Sequence edits to an antibody Fv against a RelE/ParE family toxin

The target was a type II toxin-antitoxin system RelE/ParE family toxin from Myxococcota: MKTIEFAPAARAELDAAADRYEMERPGRGARFYAAVERTVKMIVQFPAVGPLFPGIRADLGVRRRIVRGFPFVVGYRVIAETIRIEAVAHMHRRPGYWRSRVR

The starting binder was an antibody Fv, numbered here sequentially along each chain: VH: EVQLVESGAEVKKPGSSVKVSCMASGGIFRYRSISWVRQAPGQGLEWMGGILPIFDIVNYAQKFQGRVTITADASTSTVYMELSSLRSEDTAVYYCARVKYMYPDGRYYAYLDVWGQGTTVTVSS VL: QSALTQPASLSGSPGQSITISCSGSSSDVGGYNAVSWYQQHPGKAPKLIIYDVSKRPSGVSDRLSGSKSGTTASLTISGLQAEDEADYYCSSGASNTGWVFGGGTKLTVL

Here is the predicted structure of the unmutated complex.
């Protein structure tokens, strides 16, 4: 099974979104974290199935998976035996706003 | 309010191991990183490693690689730090602390917002 | 990781202002990481007093302020009081692998 790593900015995006949801409604932050957890577990099981992330050069191999129940996607790539989570991005942000993280 | 409560003081012999626990009360335990920081008598703070419990992602400071093991039990909201092959130089207070990450203006930022009370580990013959 | 440099000790008189410096590389202070400050009284755990360079957690006195210029972060304590006598640590942390503490500053109130 491949190991998981979060890019620092992706980790901050995850925590910031969860904090916002928790402020809107107690318990919603925890549900957001759980939804992201399920998404990352699916990525670990099927790393090649996620479609390429729009707005990112295809040769970088950056893929995306939707976080069910929330308007977020997880952007990731496979580097050797590691799955690196590059973004936890709101769907309404411009695709590829985090392009510089993957050079 | 989140609180981190650590296990009690330990007295150990050289060559043995110690396992310190850090239990979170309240908050969203399994989703926040916990770091371990130690402080030898009269010395500064020294980061040992940390864990993100939800994904079992663990990182260790190079100095402790091979001697430290950090684990988590989400069912009890507890993180453990085990230090093996103890020496007298490992006499210190061991703190757990919760990491908070922010990304307020396109730059990533992290800090230790909640600290445990500390666990004194004494290594003596 | 680069060290964060703090003076080992500083002293001040009650009512004065004192500034504790924390110097590092541009990546430690001016780059991706913002500096946080921790206060530690003898026998106690460290306590977060400044985060994100200049922000105070709830319950921290407004006599404590933080700033940054270039590769130096600063903690200023105005109206110095006896309870400010403590050790002060700056820190920069980007991830679980990037945590760096300054060596600490012992502040004495004379």
């Amino acid at each position: 099974m491949k190991t998981i790593e979060f890019a620092p900015a992706a980790r901050a995006e995850l925590d910031a979104a969860a904090d916002r949801y928790e402020m809107e409604r107690p318990g919603r932050g925890a549900r957001f974290y759980a939804a992201v957890e399920r998404t990352v577990k699916m990525i670990v099981q099927f790393p090649a199935v996620g479609p390429l992330f729009p707005g990112i050069r295809a040769d970088l191999g950056v893929r995306r998976r939707i976080v069910r129940g929330f308007p977020f996607v997880v952007g990731y790539r496979v580097i050797a035996e590691t799955i690196r989570i590059e973004a936890v991005a709101h769907m309404h942000r411009r695709p590829g706003y985090w392009r510089s993280r993957v050079r | 309010e989140v609180q981190l409560v650590e296990s009690g003081a330990e007295v150990k012999k050289p060559g043995s191991s110690v396992k310190v626990s850090c239990m979170a009360s309240g908050g969203i335990f399994r989703y926040r990183s916990i770091s371990w920081v130690r402080q030898a008598p009269g010395q500064g703070l020294e980061w040992m490693g940390g864990i993100l419990p939800i994904f079992d992602i663990v990182n260790y400071a190079q100095k402790f690689q091979g001697r430290v093991t950090i684990t988590a039990d989400a069912s009890t909201s507890t993180v453990y730090m085990e230090l093996s092959s103890l020496r007298s130089e490992d006499t210190a207070v061991y703190y757990c602390a919760r990491v908070k990450y922010m990304y307020p203006d396109g730059r990533y930022y992290a800090y230790l917002d909640v600290w445990g009370q500390g666990t004194t580990v004494t290594v003596s013959s | 990781q680069s060290a964060l440099t703090q003076p080992a000790s500083l002293s001040g008189s009650p009512g004065q202002s004192i500034t504790i410096s924390c110097s590092g590389s541009s990546s430690d202070v001016g780059g991706y990481n913002a500096v946080s400050w921790y206060q530690q009284h003898p026998g106690k755990a460290p306590k977060l007093i400044i985060y994100d360079v200049s922000k105070r957690p709830s319950g921290v006195s407004d006599r404590l302020s933080g700033s940054k210029s270039g590769t130096t972060a600063s903690l200023t304590i105005s109206g110095l009081q006896a309870e400010d006598e403590a050790d002060y640590y700056c820190s920069s942390g980007a991830s679980n692998t990037g945590w760096v503490f300054g060596g600490g500053t012992k502040l004495t109130v004379l």

The site comprised a target strand bearing I4 and F6, a helical stretch from P8 to D19, and a second helix bearing A30, Y33, E37 and V40. In the starting design, CDR-H1 spanned the helices, CDR-H2 laid hydrophobic side chains across the strand and its surroundings, and CDR-H3 ran along the first helix. All structures and binding outcomes described here were computed predictions, with no experimental measurements behind them. Each variant was made from, and compared with, the best design so far, called the reference.

With heavy-chain R30→Y/Y108→T, the binder was predicted to bind about as before. Y30 gave up the arginine's salt bridge to target E37 and found no lasting partner, while T108 still rested against target P8. Neither that bridge nor a ring at position 108 therefore seemed essential in this setting. The starting design remained the reference.

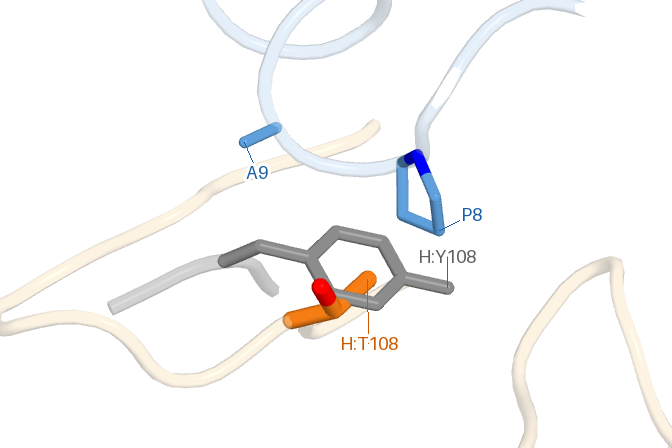
Heavy-chain Y108→T beside target P8 and A9, with the old side chain gray, the new one orange and target residues blue. Throughout, dashed lines are the polar contacts of just the one model drawn; the description keeps to bonds found in a majority of the models.

Carrying heavy-chain K100→R/Y108→F, the binder was essentially unchanged in predicted binding. Arginine preserved the positive charge and the salt bridge to target D19. Phenylalanine, lacking only the tyrosine hydroxyl, stayed on target P8 and also reached A12. These conservative edits were not retained.

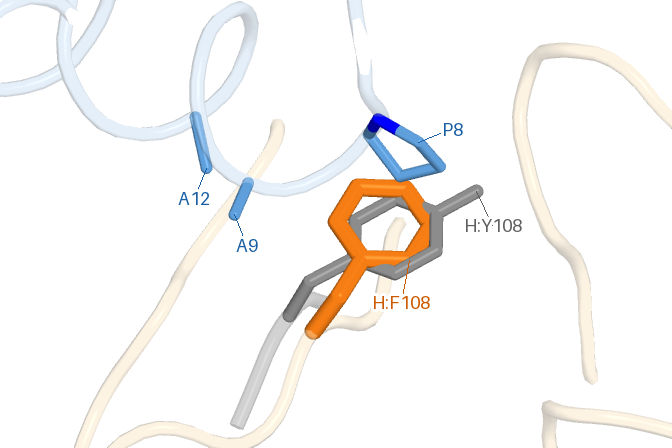
Heavy-chain Y108→F with target P8, A9 and A12.

The predicted effect of heavy-chain R30→Y/Y31→N on binding was a large reduction. Y31 had lain against target A30 and Y33 and made a backbone hydrogen bond to target R11. The variant could not be placed reliably on the target, so its contacts were unknown. Because R30→Y had been tolerated earlier, suspicion fell on replacing the broad Y31 ring with a small amide, although that edit was not tested alone. The reference stood.

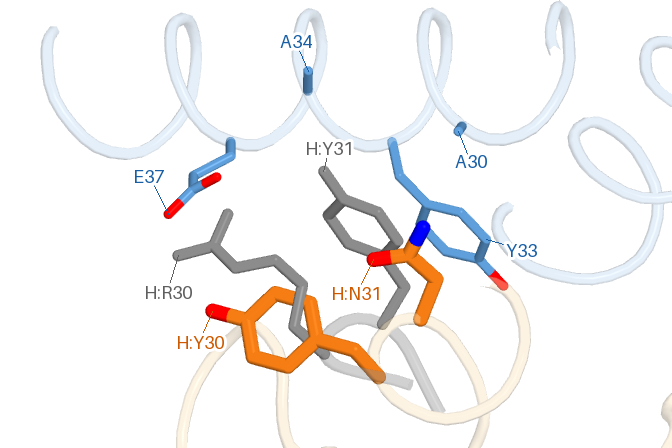
Heavy-chain R30→Y/Y31→N with target A30, Y33, A34 and E37.

For heavy-chain R32→K/I54→M/Y108→W, predicted binding was higher. K32 kept the salt bridge to target D19 and the hydrogen bond to target Y33. The longer, flexible M54 touched target F6 as well as E37, and the larger ring of W108 extended from target P8 onto A9. Heavy-chain Y31 also gained a hydrogen bond to target E37. Broader nonpolar packing was a plausible cause, though no single edit could be credited. This variant became the reference.

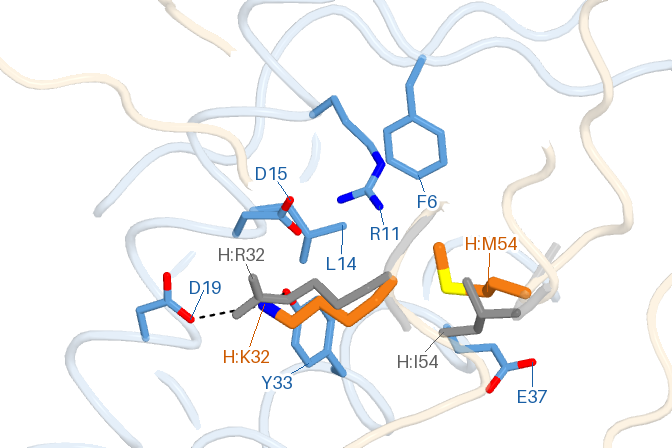
Heavy-chain R32→K/I54→M with target F6, R11, D19, Y33 and E37.

With heavy-chain K100→R/W108→L, the binder was expected to bind far less avidly. R100 still paired with target D19, while L108 touched target P8 and A12 instead of P8 and A9. Heavy-chain Y103 lost its contact with target E13 and its hydrogen bond to target R101. Since K100→R had been tolerated before, removal of the tryptophan was the likelier cause, perhaps by changing how CDR-H3 sat on the helix. Both edits were discarded.

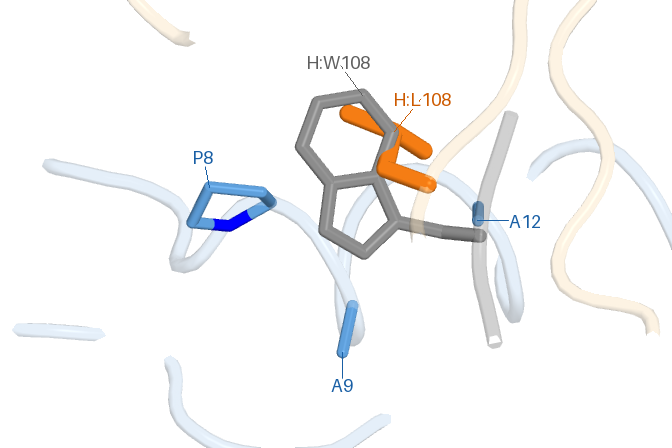
Heavy-chain W108→L with target P8, A9 and A12.

Carrying heavy-chain L52→H/Y101→H/Y103→W, the binder was severely impaired in modelled binding. H52 remained against target R11 and added a hydrogen bond to target D15. However, H101 retained only D15 from the tyrosine's footprint on target R11, A12 and D15, and W103 kept target A12 but lost A9, E13 and the hydrogen bond to R101. The backbone bond from heavy-chain Y31 to target R11 also disappeared. The new contacts apparently could not offset poorer coverage of the first helix, and the variant was dropped.

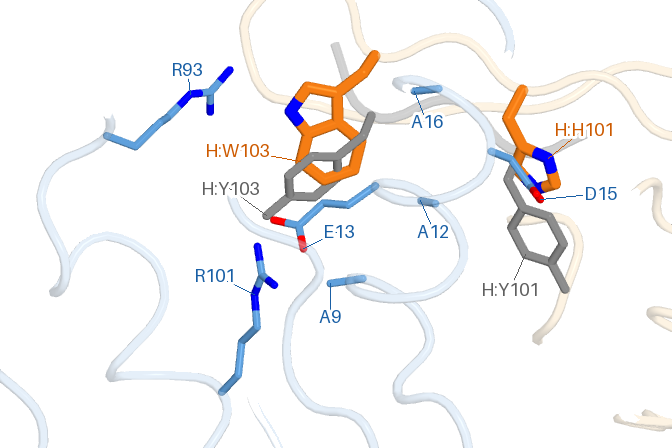
Heavy-chain Y101→H/Y103→W with target A9, A12, E13, D15 and R101.

The computed effect of heavy-chain Y31→E/Y101→N, judged against the reference, was a large reduction in binding. Y31 had engaged target Y33 and E37, and Y101 had covered target R11, A12 and D15. No dependable arrangement of the complex emerged. Short polar side chains would plausibly forfeit the packing of both rings, and glutamate might also repel target E37, but these effects could not be separated. Neither edit was kept.

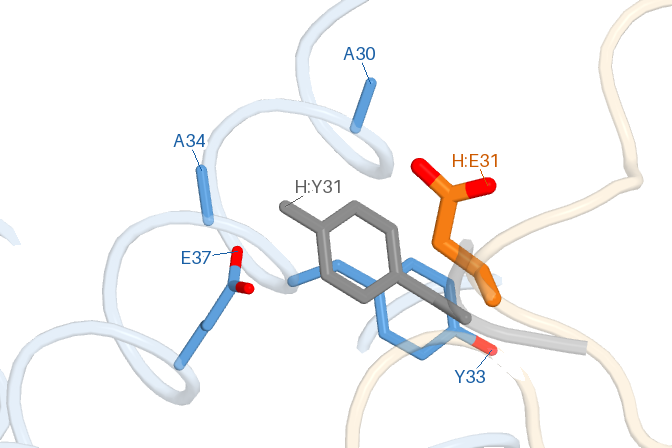
Heavy-chain Y31→E with target A30, Y33, A34 and E37.

For heavy-chain L52→A/F55→W, predicted binding was much lower. Alanine only grazed target R11, against which leucine had packed. The bulkier W55 kept target E37 and V40 but exchanged I4 and K41 for F6, L14 and V36. Heavy-chain I57 came away from target I4 and F6, and heavy-chain Y31 lost its hydrogen bond to target E37. Shrinking one side chain while enlarging another seemed to disturb the fit of CDR-H2 on the strand. The reference was unchanged.

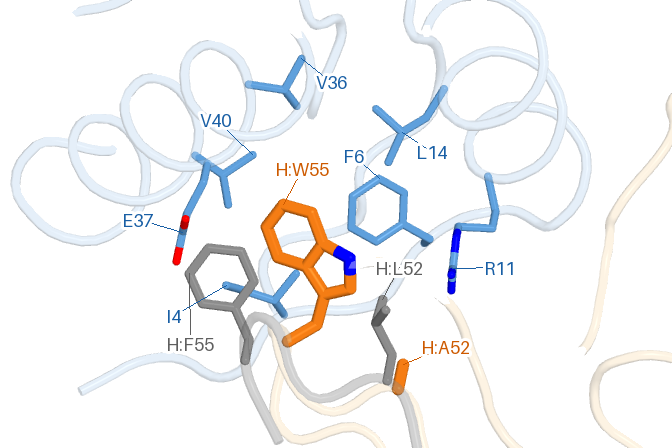
Heavy-chain L52→A/F55→W with target I4, F6, R11, L14, V36, E37 and V40.

With heavy-chain R30→Y/Y101→M, the binder was expected to bind much as the reference did. Y30 replaced the salt bridge to target E37 with packing and a hydrogen bond, while heavy-chain Y31 lost its own bond to that residue. M101 covered target R11, A12 and D15 as tyrosine had, suggesting that a long nonpolar side chain could stand in for the ring. The edits were not carried forward.

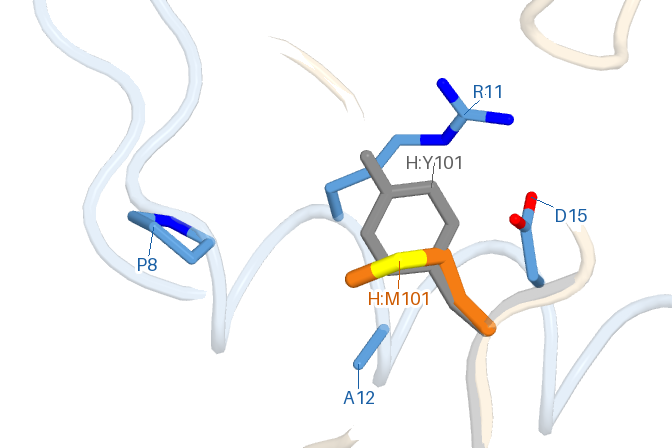
Heavy-chain Y101→M with target P8, R11, A12 and D15.

Carrying heavy-chain Y103→F/Y109→T, the binder was improved in predicted binding. F103 lost the hydrogen bond to target R101 but stayed against target A9, A12 and E13, so the ring appeared to matter more than the hydroxyl. Position 109 had no persistent target contact before or after, and heavy-chain R30 gained packing against target E37. These contacts did not clearly explain the gain. The variant became the reference.

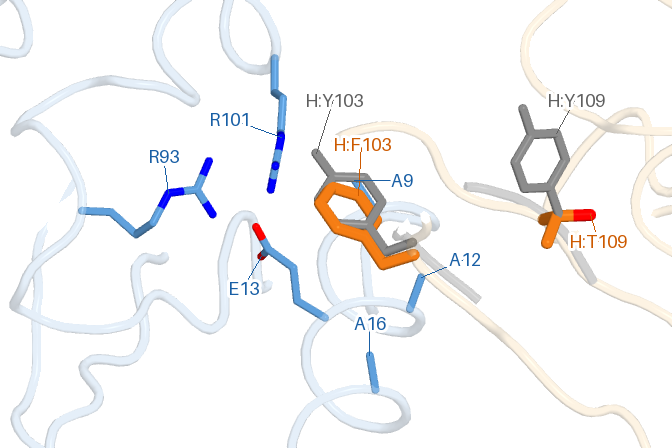
Heavy-chain Y103→F/Y109→T with target A9, A12, E13 and R101.

The modelled effect of heavy-chain M54→L/F103→Y/W108→Y on binding was a large reduction. The branched L54 kept target E37 but traded F6 for Y33. Y103 recovered the hydrogen bond to target R101 while leaving A9, A12 and E13, and Y108 reached target P8 but not A9. Heavy-chain Y31 also lost hold of target E37. A hydrogen bond again seemed a poor substitute for packing along the first helix, and the edits were set aside.

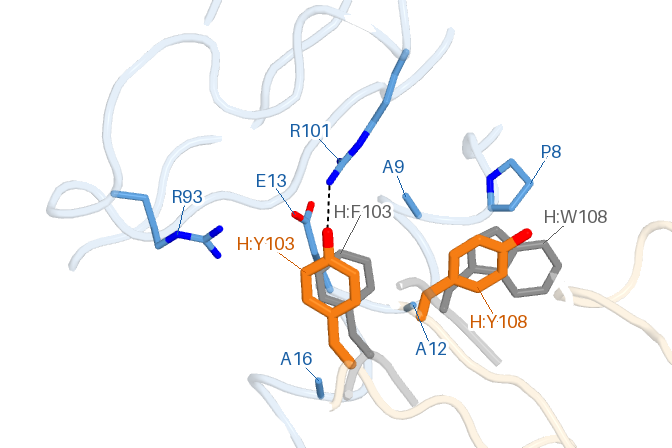
Heavy-chain F103→Y/W108→Y with target P8, A9, A12, E13 and R101.

For light-chain N33→G/A94→L, computed binding was lower. Neither position touched the target consistently in either form. Heavy-chain R30 and Y31 nevertheless lost packing against target E37, and heavy-chain F55 replaced M54 against target F6. The effect was presumably indirect, and the contacts did not establish its cause. The reference was kept.

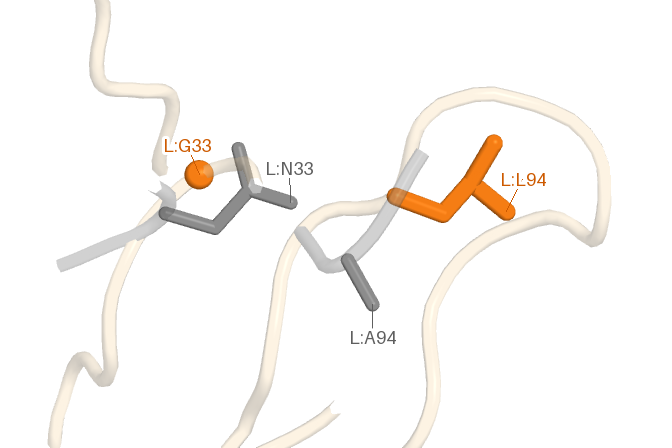
Light-chain N33→G/A94→L, with no target residue near enough to be drawn.

With heavy-chain R30→E/Y101→L, the binder was predicted to bind far less avidly. L101 still covered target R11, A12 and D15, whereas E30 lost the salt bridge and packing with target E37. Heavy-chain Y31 also disengaged from target E37, and heavy-chain M54 from target F6. As an uncharged tyrosine had been tolerated at position 30, repulsion between the glutamates was a likelier explanation than loss of the bridge alone, though leucine may have contributed. The variant was discarded.

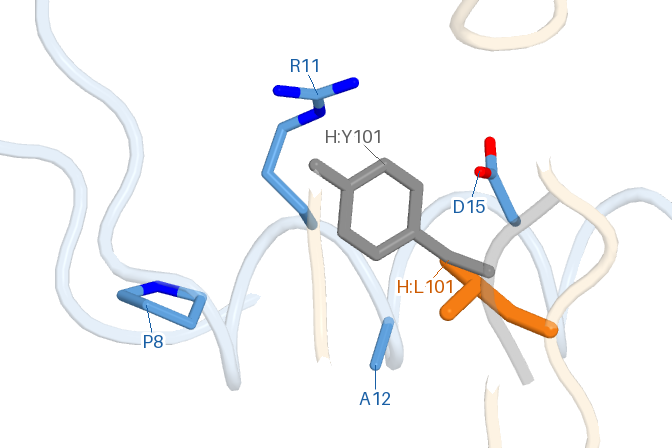
Heavy-chain Y101→L with target P8, R11, A12 and D15.

Carrying heavy-chain F55→M/Y101→F, the binder was about unchanged in modelled binding. M55 reproduced the phenylalanine's contacts with target I4, E37, V40 and K41, and F101 reproduced the tyrosine's with target R11, A12 and D15. Both positions seemed to accept a hydrophobic replacement of similar reach. Neither edit was adopted.

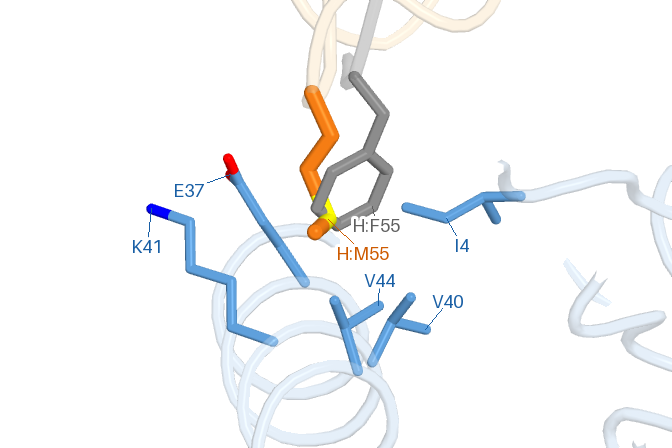
Heavy-chain F55→M with target I4, E37, V40, K41 and V44.

The predicted effect of heavy-chain I28→L/Y111→F on binding was an improvement. L28 lay against target A30 and Y33 as isoleucine had, and position 111 made no lasting target contact in either form. Heavy-chain R30 lost packing on target E37 but no longer sat near the like-charged target K41, while heavy-chain K100 lost its salt bridge to target D19. Relief of repulsion or a subtle change in fit may have helped, but the contacts did not settle this. Both edits were retained.

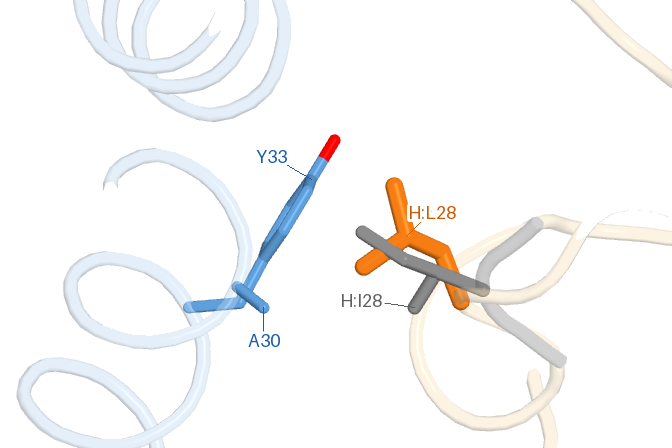
Heavy-chain I28→L with target A30 and Y33.

That variant was the best overall and was predicted to bind far better than the starting design. It carried heavy-chain I28→L/R32→K/I54→M/Y103→F/Y108→W/Y109→T/Y111→F, giving the sequence: VH: EVQLVESGAEVKKPGSSVKVSCMASGGLFRYKSISWVRQAPGQGLEWMGGILPMFDIVNYAQKFQGRVTITADASTSTVYMELSSLRSEDTAVYYCARVKYMFPDGRWTAFLDVWGQGTTVTVSS VL: QSALTQPASLSGSPGQSITISCSGSSSDVGGYNAVSWYQQHPGKAPKLIIYDVSKRPSGVSDRLSGSKSGTTASLTISGLQAEDEADYYCSSGASNTGWVFGGGTKLTVL

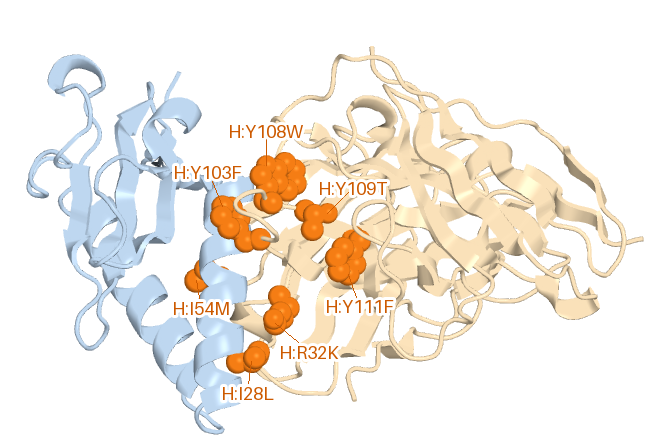
The whole final complex, with the target pale blue, the binder pale orange and side chains that differ from the start shown as orange spheres.

Taken together, the predictions favored broad hydrophobic and aromatic packing by the heavy chain, although edits always came in groups and individual preferences remained inferences. On the first target helix, they favored tryptophan at heavy-chain 108 over P8 and A9, phenylalanine at 103 over A9, A12 and E13, and tyrosine, phenylalanine or methionine at 101. Around the target strand, they favored heavy-chain L52, M54 and I57, with phenylalanine or methionine at 55. On the second helix, heavy-chain L28, Y31 and K32 engaged target Y33, while arginine or tyrosine at heavy-chain 30 was compatible with target E37. Salt bridges to target D19 and the hydrogen bond to target R101 were absent from the best design and appeared dispensable. The predictions disfavored variants with an acidic residue at heavy-chain 30, smaller polar residues at 31 or 101, alanine or histidine at 52, tryptophan at 55 or 103, or a retreat from tryptophan at 108, as well as the paired light-chain edits away from the interface.